Engineer: What surface does the binder cover on Phage protein D, from Actinomycetes?

The target sequence, possibly a single domain, is MPWGKSDEEKQVEAAQRKLQAQQAEDQRAREAFLRTPVGQATEAKKRGDRFFEAQLDAAQLKGAASAFGSSDNTLRPHASAPDTLGQIEEIGWRLEHVSHAFIETGATTTNRMLGTGQGMVTRGLVTGFYLFRNAD

The starting minibinder, 69 residues long, is MSEDEERRRRLLEVQILAAILANLIRDGIMTSEDAISVLERQIKKVPTDDPESAEAINLLIEVIKEAEQ

Backbone model:
């Protein structure tokens, strides 16, 4: 005989567990958003910052799609960077300055040359530095 | 990417950002106060296990403050 719980109590406890699981999932989603450039721009706008800076590169794209692209370790341009910049401007930021720099992430010495010399292949990525001014 | 590679990249990115900000100050596009504010926010992004990056940013901020004299 289950003396501690009615069917109604079991239903309430199951609903409470489902609600708690949904709340934990929502919290993780909020935390993940705050780590994105759009999330950071949103928080900077709330603070009333006069300027916001974002760095967008292939590594940031790989981080967002790391489960997809991590197997080949190939650096790729951030194909959705215009969408990200547009989303930041929609929050109330105006793009003021753009600079790009090559950031070396490593060098690979290759023996593909016919054994009489070494070719050095430098690995890296082009990183965009985007400075936004608060449009208010 | 290893922790050491992340620290190296972070430091390089900060140095590049500081050079960009210095050029914008020189050209009159940005005030030193606003550039310092950008750099101060970069400190908040530095992991607690990377005090060298945080100190490097602080040194860059001090250089900007002294140039205002």
């Amino acid at each position: 005989m289950p003396w501690g719980k009615s069917d109604e109590e079991k239903q309430v406890e199951a609903a409470q567990r489902k609600l708690q699981a949904q709340q934990a999932e929502d919290q993780r989603a909020r935390e993940a958003f705050l780590r994105t450039p759009v999330g950071q721009a949103t928080e900077a706008k709330k603070r009333g910052d006069r300027f916001f800076e974002a760095q967008l590169d292939a590594a940031q794209l790989k981080g967002a799609a790391s489960a997809f692209g991590s197997s080949d370790n190939t650096l790729r341009p951030h194909a959705s960077a215009p969408d990200t910049l547009g989303q930041i401007e929609e929050i109330g930021w105006r793009l003021e300055h753009v600079s790009h720099a090559f950031i070396e992430t490593g060098a690979t010495t290759t023996n593909r040359m016919l054994g009489t010399g070494q070719g050095m292949v430098t690995r890296g990525l082009v990183t965009g530095f985007y400075l936004f001014r608060n449009a208010d | 990417m290893s922790e050491d590679e992340e620290r190296r990249r972070r430091l390089l990115e900060v140095q590049i950002l500081a050079a960009i900000l210095a050029n914008l100050i020189r050209d009159g596009i940005m005030t030193s106060e606003d550039a310092i504010s950008v750099l101060e926010r970069q400190i908040k992004k530095v992991p607690t296990d990377d005090p060298e990056s945080a100190e490097a940013i602080n040194l860059l901020i001090e250089v900007i403050k002294e140039a205002e004299q």

Analyst: It covers the face of a sheet, where the target's Phe51, Ala101, Ile103, Phe129 and Leu131 offer nonpolar surface beside the polar Asp49, Arg50, Glu53 and Gln55. Two binder helices and their connecting loop lie across it. Every structure and binding outcome here comes from a prediction model, with nothing measured. Each binder mutant is compared with the baseline, the best design so far, and only a favored mutant replaces it.

Engineer: What does Asp49Ser do? The binder's own Asp49 sits in a loop, with no lasting target contact.

Analyst: The calculation is indifferent. Serine stays clear of the target too, which probably explains the tie, although binder Ile16 loses its contact with target Ala101.

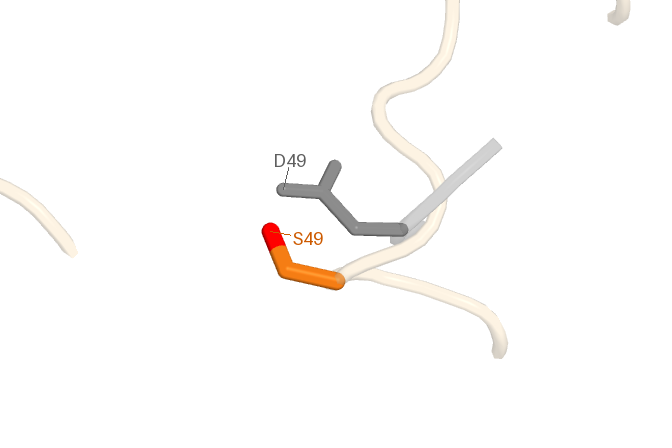
Asp49Ser, with the old side chain gray and the new one orange; target residues, blue in close-ups, are too distant to appear. Only one of the repeated predictions is pictured each time, with dashes for its possible hydrogen bonds; some don't hold up in repeat predictions, and the text doesn't count them.

Engineer: Asn23, in the binder's first helix, also lacks a regular partner. How does Asn23Arg fare?

Analyst: It is strongly disfavored by the calculation, and the binder can no longer be placed reliably. The contacts don't explain why.

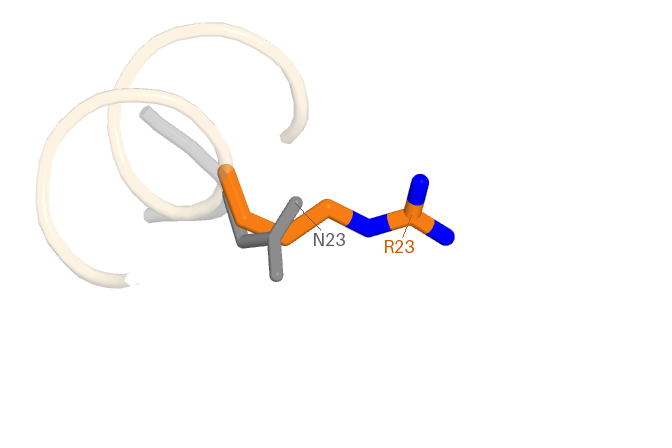
Asn23Arg, with no target residue near enough to draw.

Engineer: Next door, Leu24 rests against target His97. What about Leu24Ile?

Analyst: The calculation disfavors it and leaves the docking uncertain. Isoleucine branches closer to the backbone, so it may suit the helix less well or meet the histidine differently.

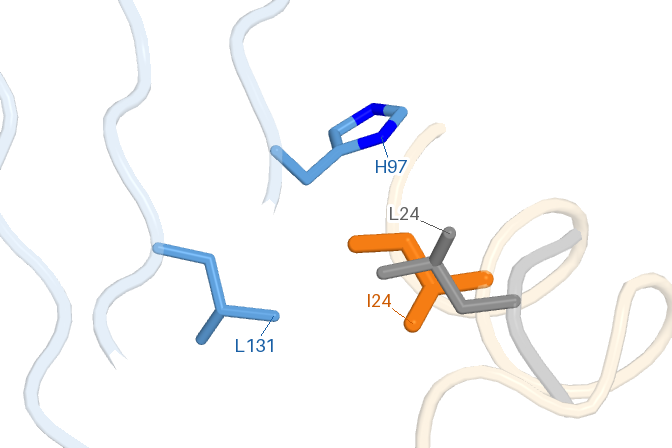
Leu24Ile beside target His97 and Leu131.

Engineer: And the opposite swap, Ile20Leu, where the first helix meets target Ser99 and Phe129?

Analyst: Disfavored, with no dependable binding mode. The two side chains are equal in size and similarly greasy, which suggests that shape matters here.

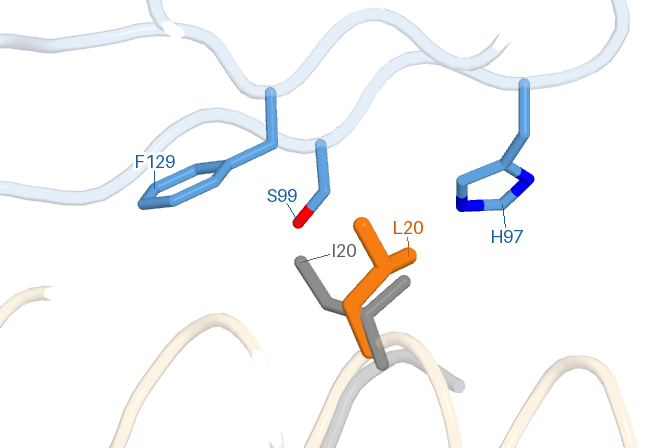
Ile20Leu with target His97, Ser99 and Phe129.

Engineer: One mutant combines Ile16Asn, Leu24Arg and Asp34Asn. Ile16 touches target Ala101, Ile103 and Phe129, and Leu24 touches target His97. Asp34, in the second helix, lies against target Phe51 and forms a salt bridge with target Arg50.

Analyst: That set is heavily disfavored, and no clear complex emerges. It makes two nonpolar contact residues polar and removes a charge pair, so any or all of the three could be responsible.

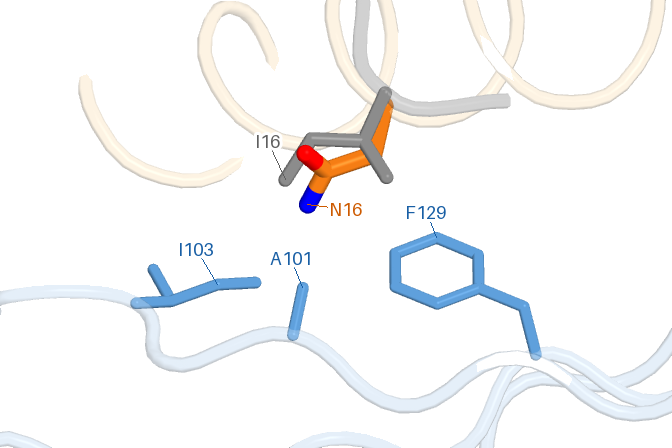
Ile16Asn facing target Ala101, Ile103 and Phe129.

Engineer: What of Arg9Trp? This first-helix arginine pairs with target Asp57 and leans on target Leu125.

Analyst: It comes out disfavored, with the binder's position in doubt. Tryptophan cannot keep the salt bridge, and its rigid ring may be hard to accommodate.

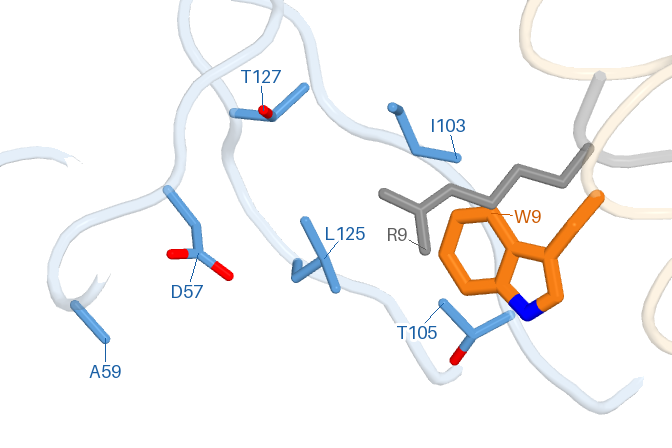
Arg9Trp among target residues including Asp57, Ile103, Thr105 and Leu125.

Engineer: Take Ile16Thr, Gln42Arg and Lys45Arg together. Ile16 has its nonpolar patch, while in the second helix Gln42 hydrogen-bonds to target Glu53 and Lys45 to target Gln40.

Analyst: The calculation has no real preference, so none is kept. Of its former target partners, position 16 retains only Phe129. Both arginines form salt bridges with target Glu53, while Arg42 also hydrogen-bonds to target Gln55 and Arg45 keeps target Gln40. Polar gains may offset lost packing.

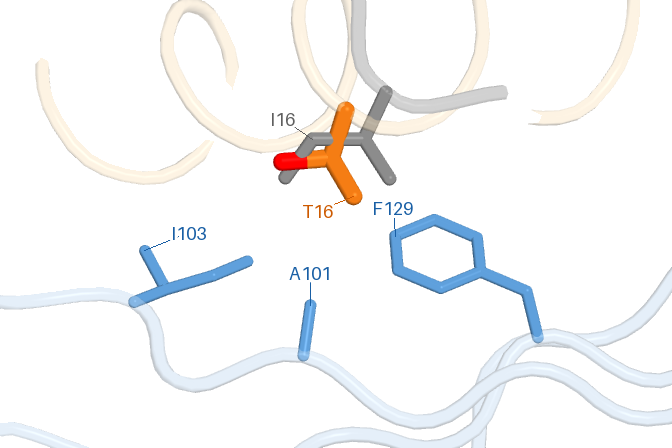
Ile16Thr with target Ala101, Ile103 and Phe129.

Engineer: In the binder's connecting loop, Met30 lies on target Phe51 and Leu131. How does Met30Ile do?

Analyst: It is disfavored by a wide margin and yields no trustworthy pose. Perhaps, in this version of the loop, a shorter branched side chain cannot stand in for flexible methionine.

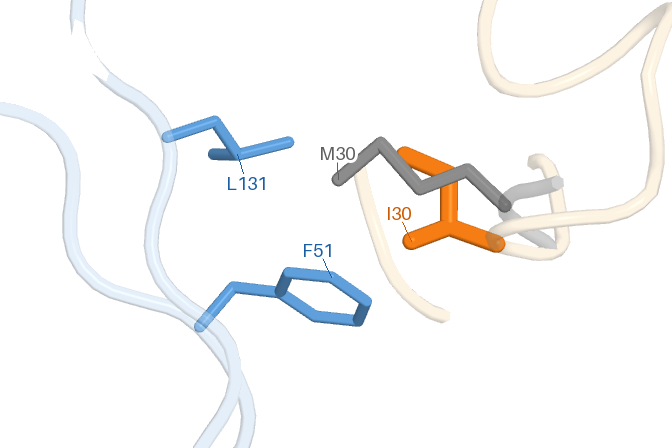
Met30Ile near target Phe51 and Leu131.

Engineer: And Ile20Lys, at the contact with target Ser99 and Phe129?

Analyst: The calculation strongly disfavors it and finds no convincing fit. Burying a charge against that ring would probably cost more than the change of shape that leucine brings.

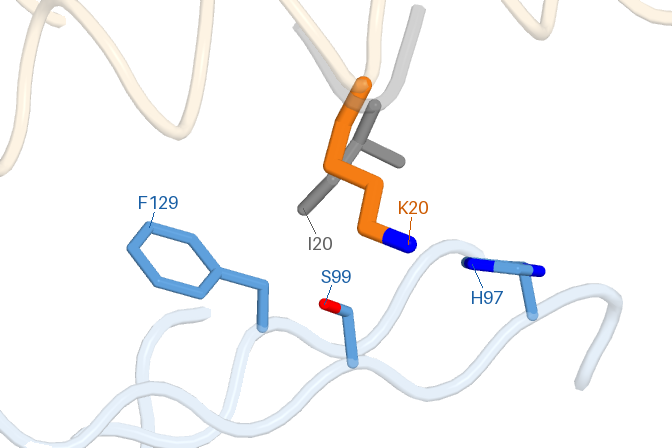
Ile20Lys opposite target His97, Ser99 and Phe129.

Engineer: Glu13, in the first helix, lies along target Gln55, Ile103 and Phe129. What happens with Glu13Ile?

Analyst: It is sharply disfavored, and its contacts can't be read with confidence. Despite the nonpolar neighbors, this position may need a long, flexible side chain whose polar tip can reach water.

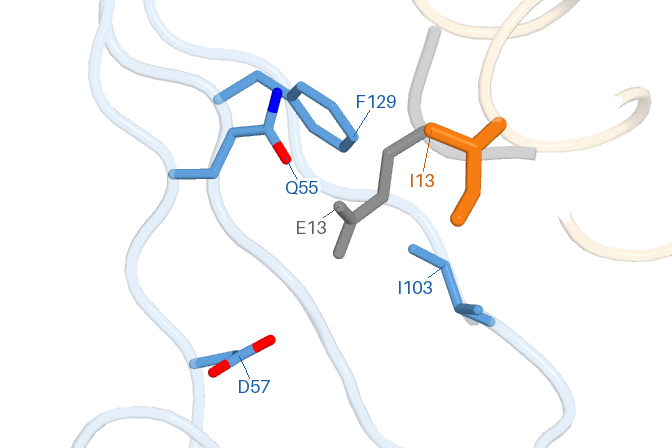
Glu13Ile with target Gln55, Asp57, Ile103 and Phe129.

Engineer: What about Asp34Glu, where the binder meets target Arg50 and Phe51?

Analyst: The calculation disfavors it, and the arrangement becomes uncertain. The charge is unchanged, so the extra carbon probably disturbs the salt bridge's geometry or the packing beside it.

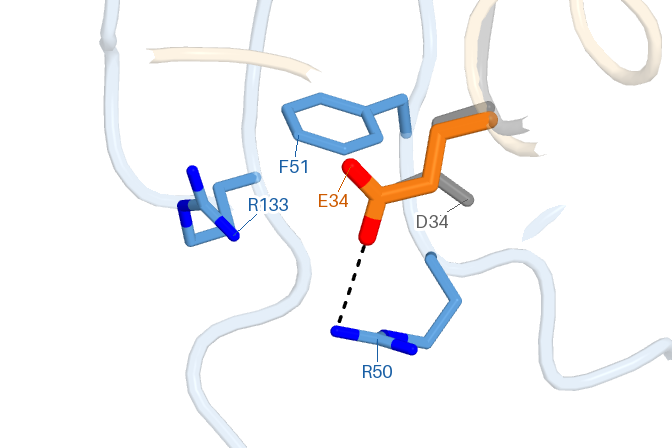
Asp34Glu alongside target Arg50, Phe51 and Arg133.

Engineer: And Ile16Tyr, over target Ala101, Ile103 and Phe129?

Analyst: That mutant is disfavored, without a well-defined interface. A large ring may not fit between helix and sheet.

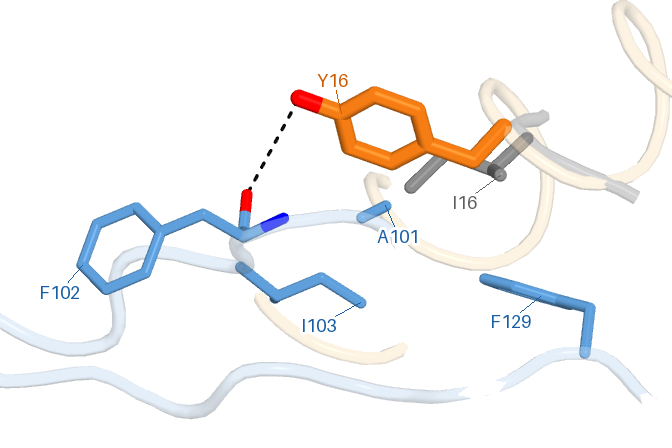
Ile16Tyr with target Ala101, Phe102, Ile103 and Phe129.

Engineer: Consider Glu13Phe, Arg41Gln and Lys45Trp. Glu13 touches target Gln55, Ile103 and Phe129, and Lys45 meets target Gln40. Arg41, in the second helix, pairs with target Asp49 and bonds to the backbone of target Phe51, close to the like-charged target Arg47.

Analyst: Together they are strongly disfavored, with no credible docking. Three charged side chains disappear and two bulky rings arrive. Lost polar bonds and crowding are both plausible causes, but no single mutation can be blamed.

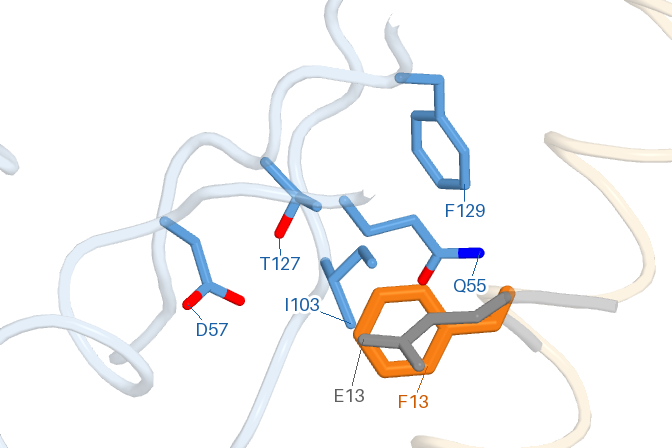
Glu13Phe amid target Gln55, Asp57, Ile103, Thr127 and Phe129.

Engineer: How about Met1Leu, Ile29Lys and Met30Ile? Met1 has no consistent contact, Ile29 hydrogen-bonds through its backbone to target Arg133, and Met30 covers target Phe51 and Leu131.

Analyst: This combination is favored by the calculation, and all three enter the baseline. Leu1 grazes target Thr105, Lys29 keeps the backbone bond, and Ile30 holds target Phe51 alone. Binder Arg41 shifts its packing from target Asp49 to target Arg47 and loses its bond to the target backbone. Met30Ile by itself is strongly disfavored, so its effect appears to depend on its companions, though the contacts don't show how.

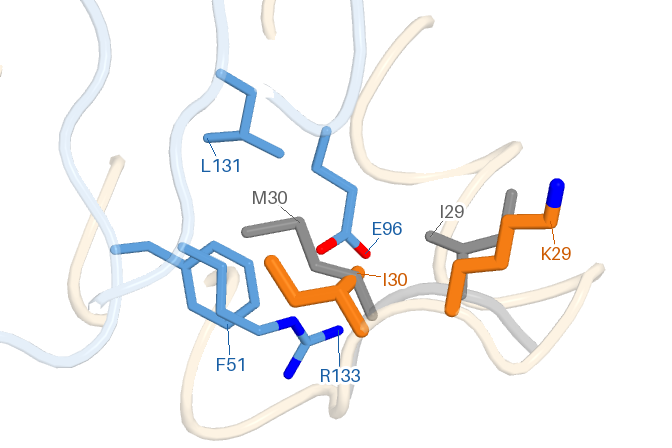
Ile29Lys and Met30Ile with target Phe51, Glu96, Leu131 and Arg133.

Engineer: On that baseline, what does Glu13Lys do at the contact with target Gln55, Ile103 and Phe129?

Analyst: The calculation favors it, and it is carried forward. Lys13 lies against target Ile103 and Phe129, and binder Arg9 gains a hydrogen bond to the backbone of target Thr105. Lysine offers a flexible carbon stem with a charged tip, unlike isoleucine or phenylalanine. Its positive charge may also suit nearby target Asp57, though no salt bridge between them appears.

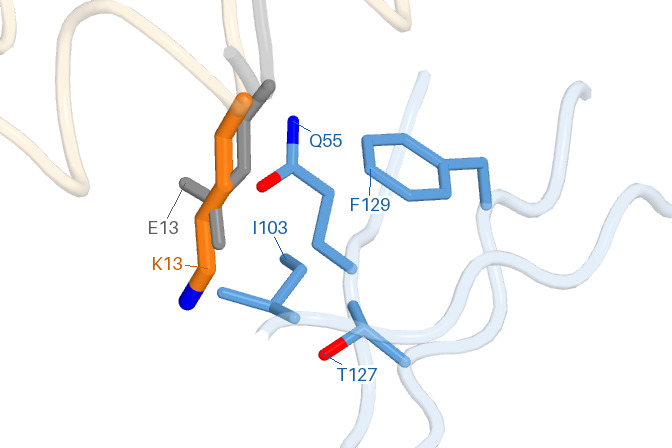
Glu13Lys beside target Gln55, Ile103, Thr127 and Phe129.

Engineer: Binder Asn23 still has no regular partner. What does Asn23Arg do in this setting?

Analyst: It is neither favored nor disfavored, and asparagine stays. Arginine finds no lasting contact either. The earlier large penalty is gone, perhaps because the revised interface tolerates more.

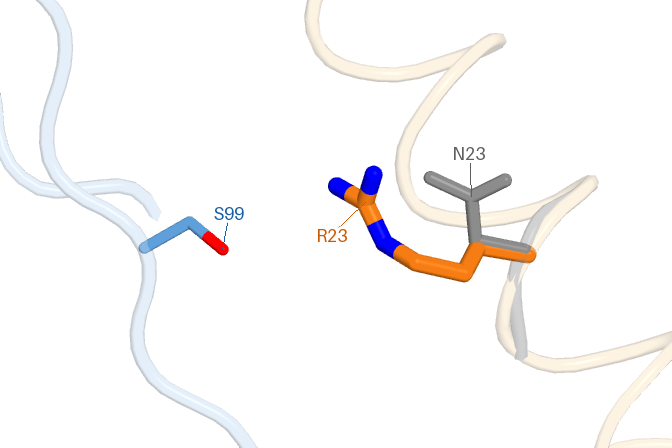
Asn23Arg with target Ser99.

Engineer: And Arg41Val? Arg41 now presses against target Arg47 while pairing with target Asp49.

Analyst: The calculation puts it about level with the baseline, so arginine remains. Valine only brushes those two residues. Binder Lys45 gains packing with target Gln40, while Arg9 loses its bond to target Thr105. Removing an attraction and a repulsion together may roughly cancel.

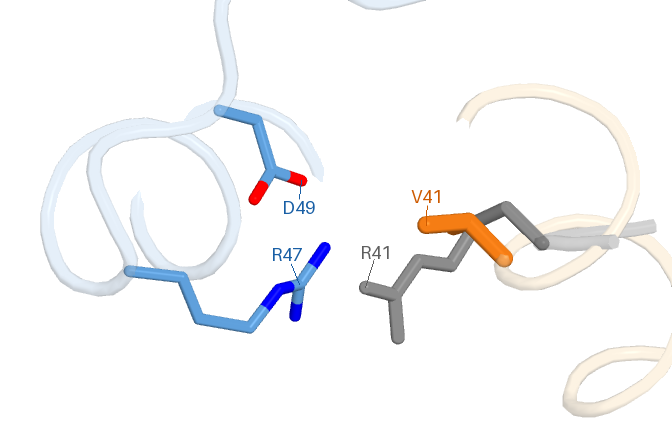
Arg41Val near target Arg47 and Asp49.

Engineer: What about Gln42Arg alone, replacing the hydrogen bond to target Glu53?

Analyst: It is favored and joins the baseline. Arg42 forms a salt bridge with target Glu53 and rests on target Gln55. Elsewhere, binder Leu1, Leu12 and Ile20 gain packing with target Thr105, Ile103 and His97 respectively, while binder Leu17 loses target Phe129. The charge pair probably helps. In the earlier combination, the other mutations or the older baseline may mask that benefit.

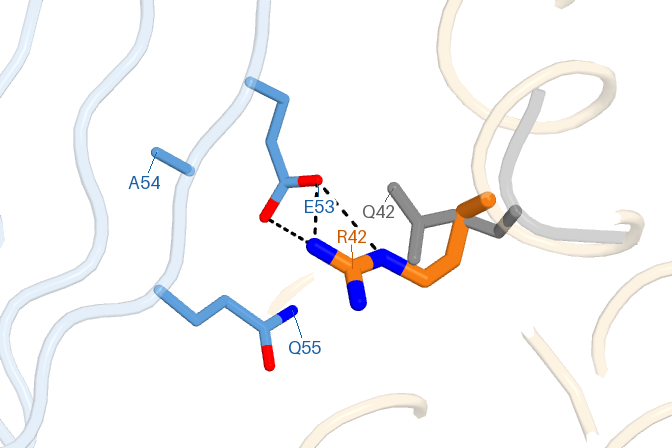
Gln42Arg with target Glu53, Ala54 and Gln55.

Engineer: Leu12, in the first helix, now touches target Ile103. How does Leu12Lys compare?

Analyst: The calculation sees little difference, and leucine is retained. Lysine makes only glancing contact with target Ile103, suggesting that this bit of packing contributes little.

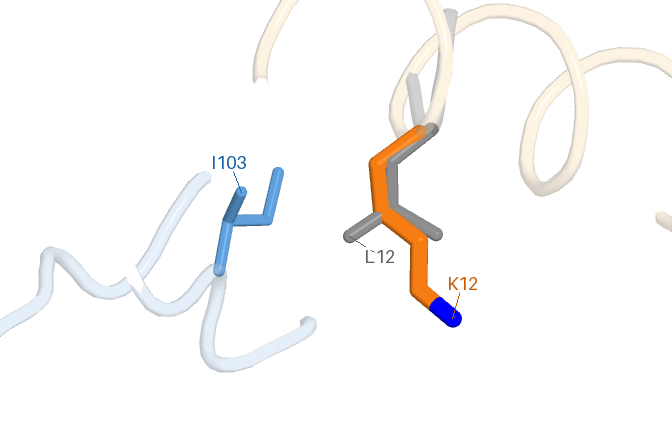
Leu12Lys next to target Ile103.

Engineer: Which design stands best overall?

Analyst: The one carrying Met1Leu, Glu13Lys, Ile29Lys, Met30Ile and Gln42Arg. The calculation strongly favors it over the start and predicts its interface with confidence.

Its sequence is LSEDEERRRRLLKVQILAAILANLIRDGKITSEDAISVLERRIKKVPTDDPESAEAINLLIEVIKEAEQ

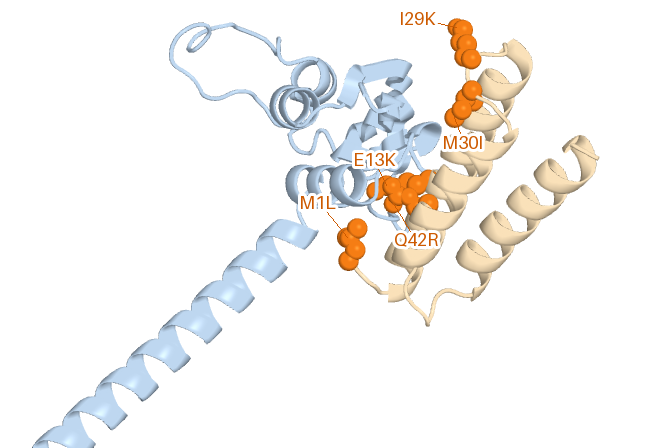
The final complex, with the target pale blue, the binder pale orange and side chains that differ from the start as orange spheres.

Engineer: So what does this target want from a binder?

Analyst: The predictions favor closely fitted aliphatic side chains along the first helix: Ile16 over target Ile103 and Phe129, Ile20 over target His97, Ser99 and Phe129, and Leu24 against target His97. Beside them, binder position 13 does best with the long stem and positive tip of lysine. In the loop, Ile30 covers target Phe51, but it is favored only in company with Leu1 and Lys29.

On the second helix, they favor complementary charges of suitable reach, with Asp34 for target Arg50 and Arg42 for target Glu53. Binder positions 12, 41 and 49 tolerate the substitutions tried.

The predictions argue against a charge at binder position 20, altered branching at 20 or 24, large rings at 9 or 16, isoleucine at 13 and a longer acid at 34. Changes at 23 and 30 need judging in the sequence that will carry them.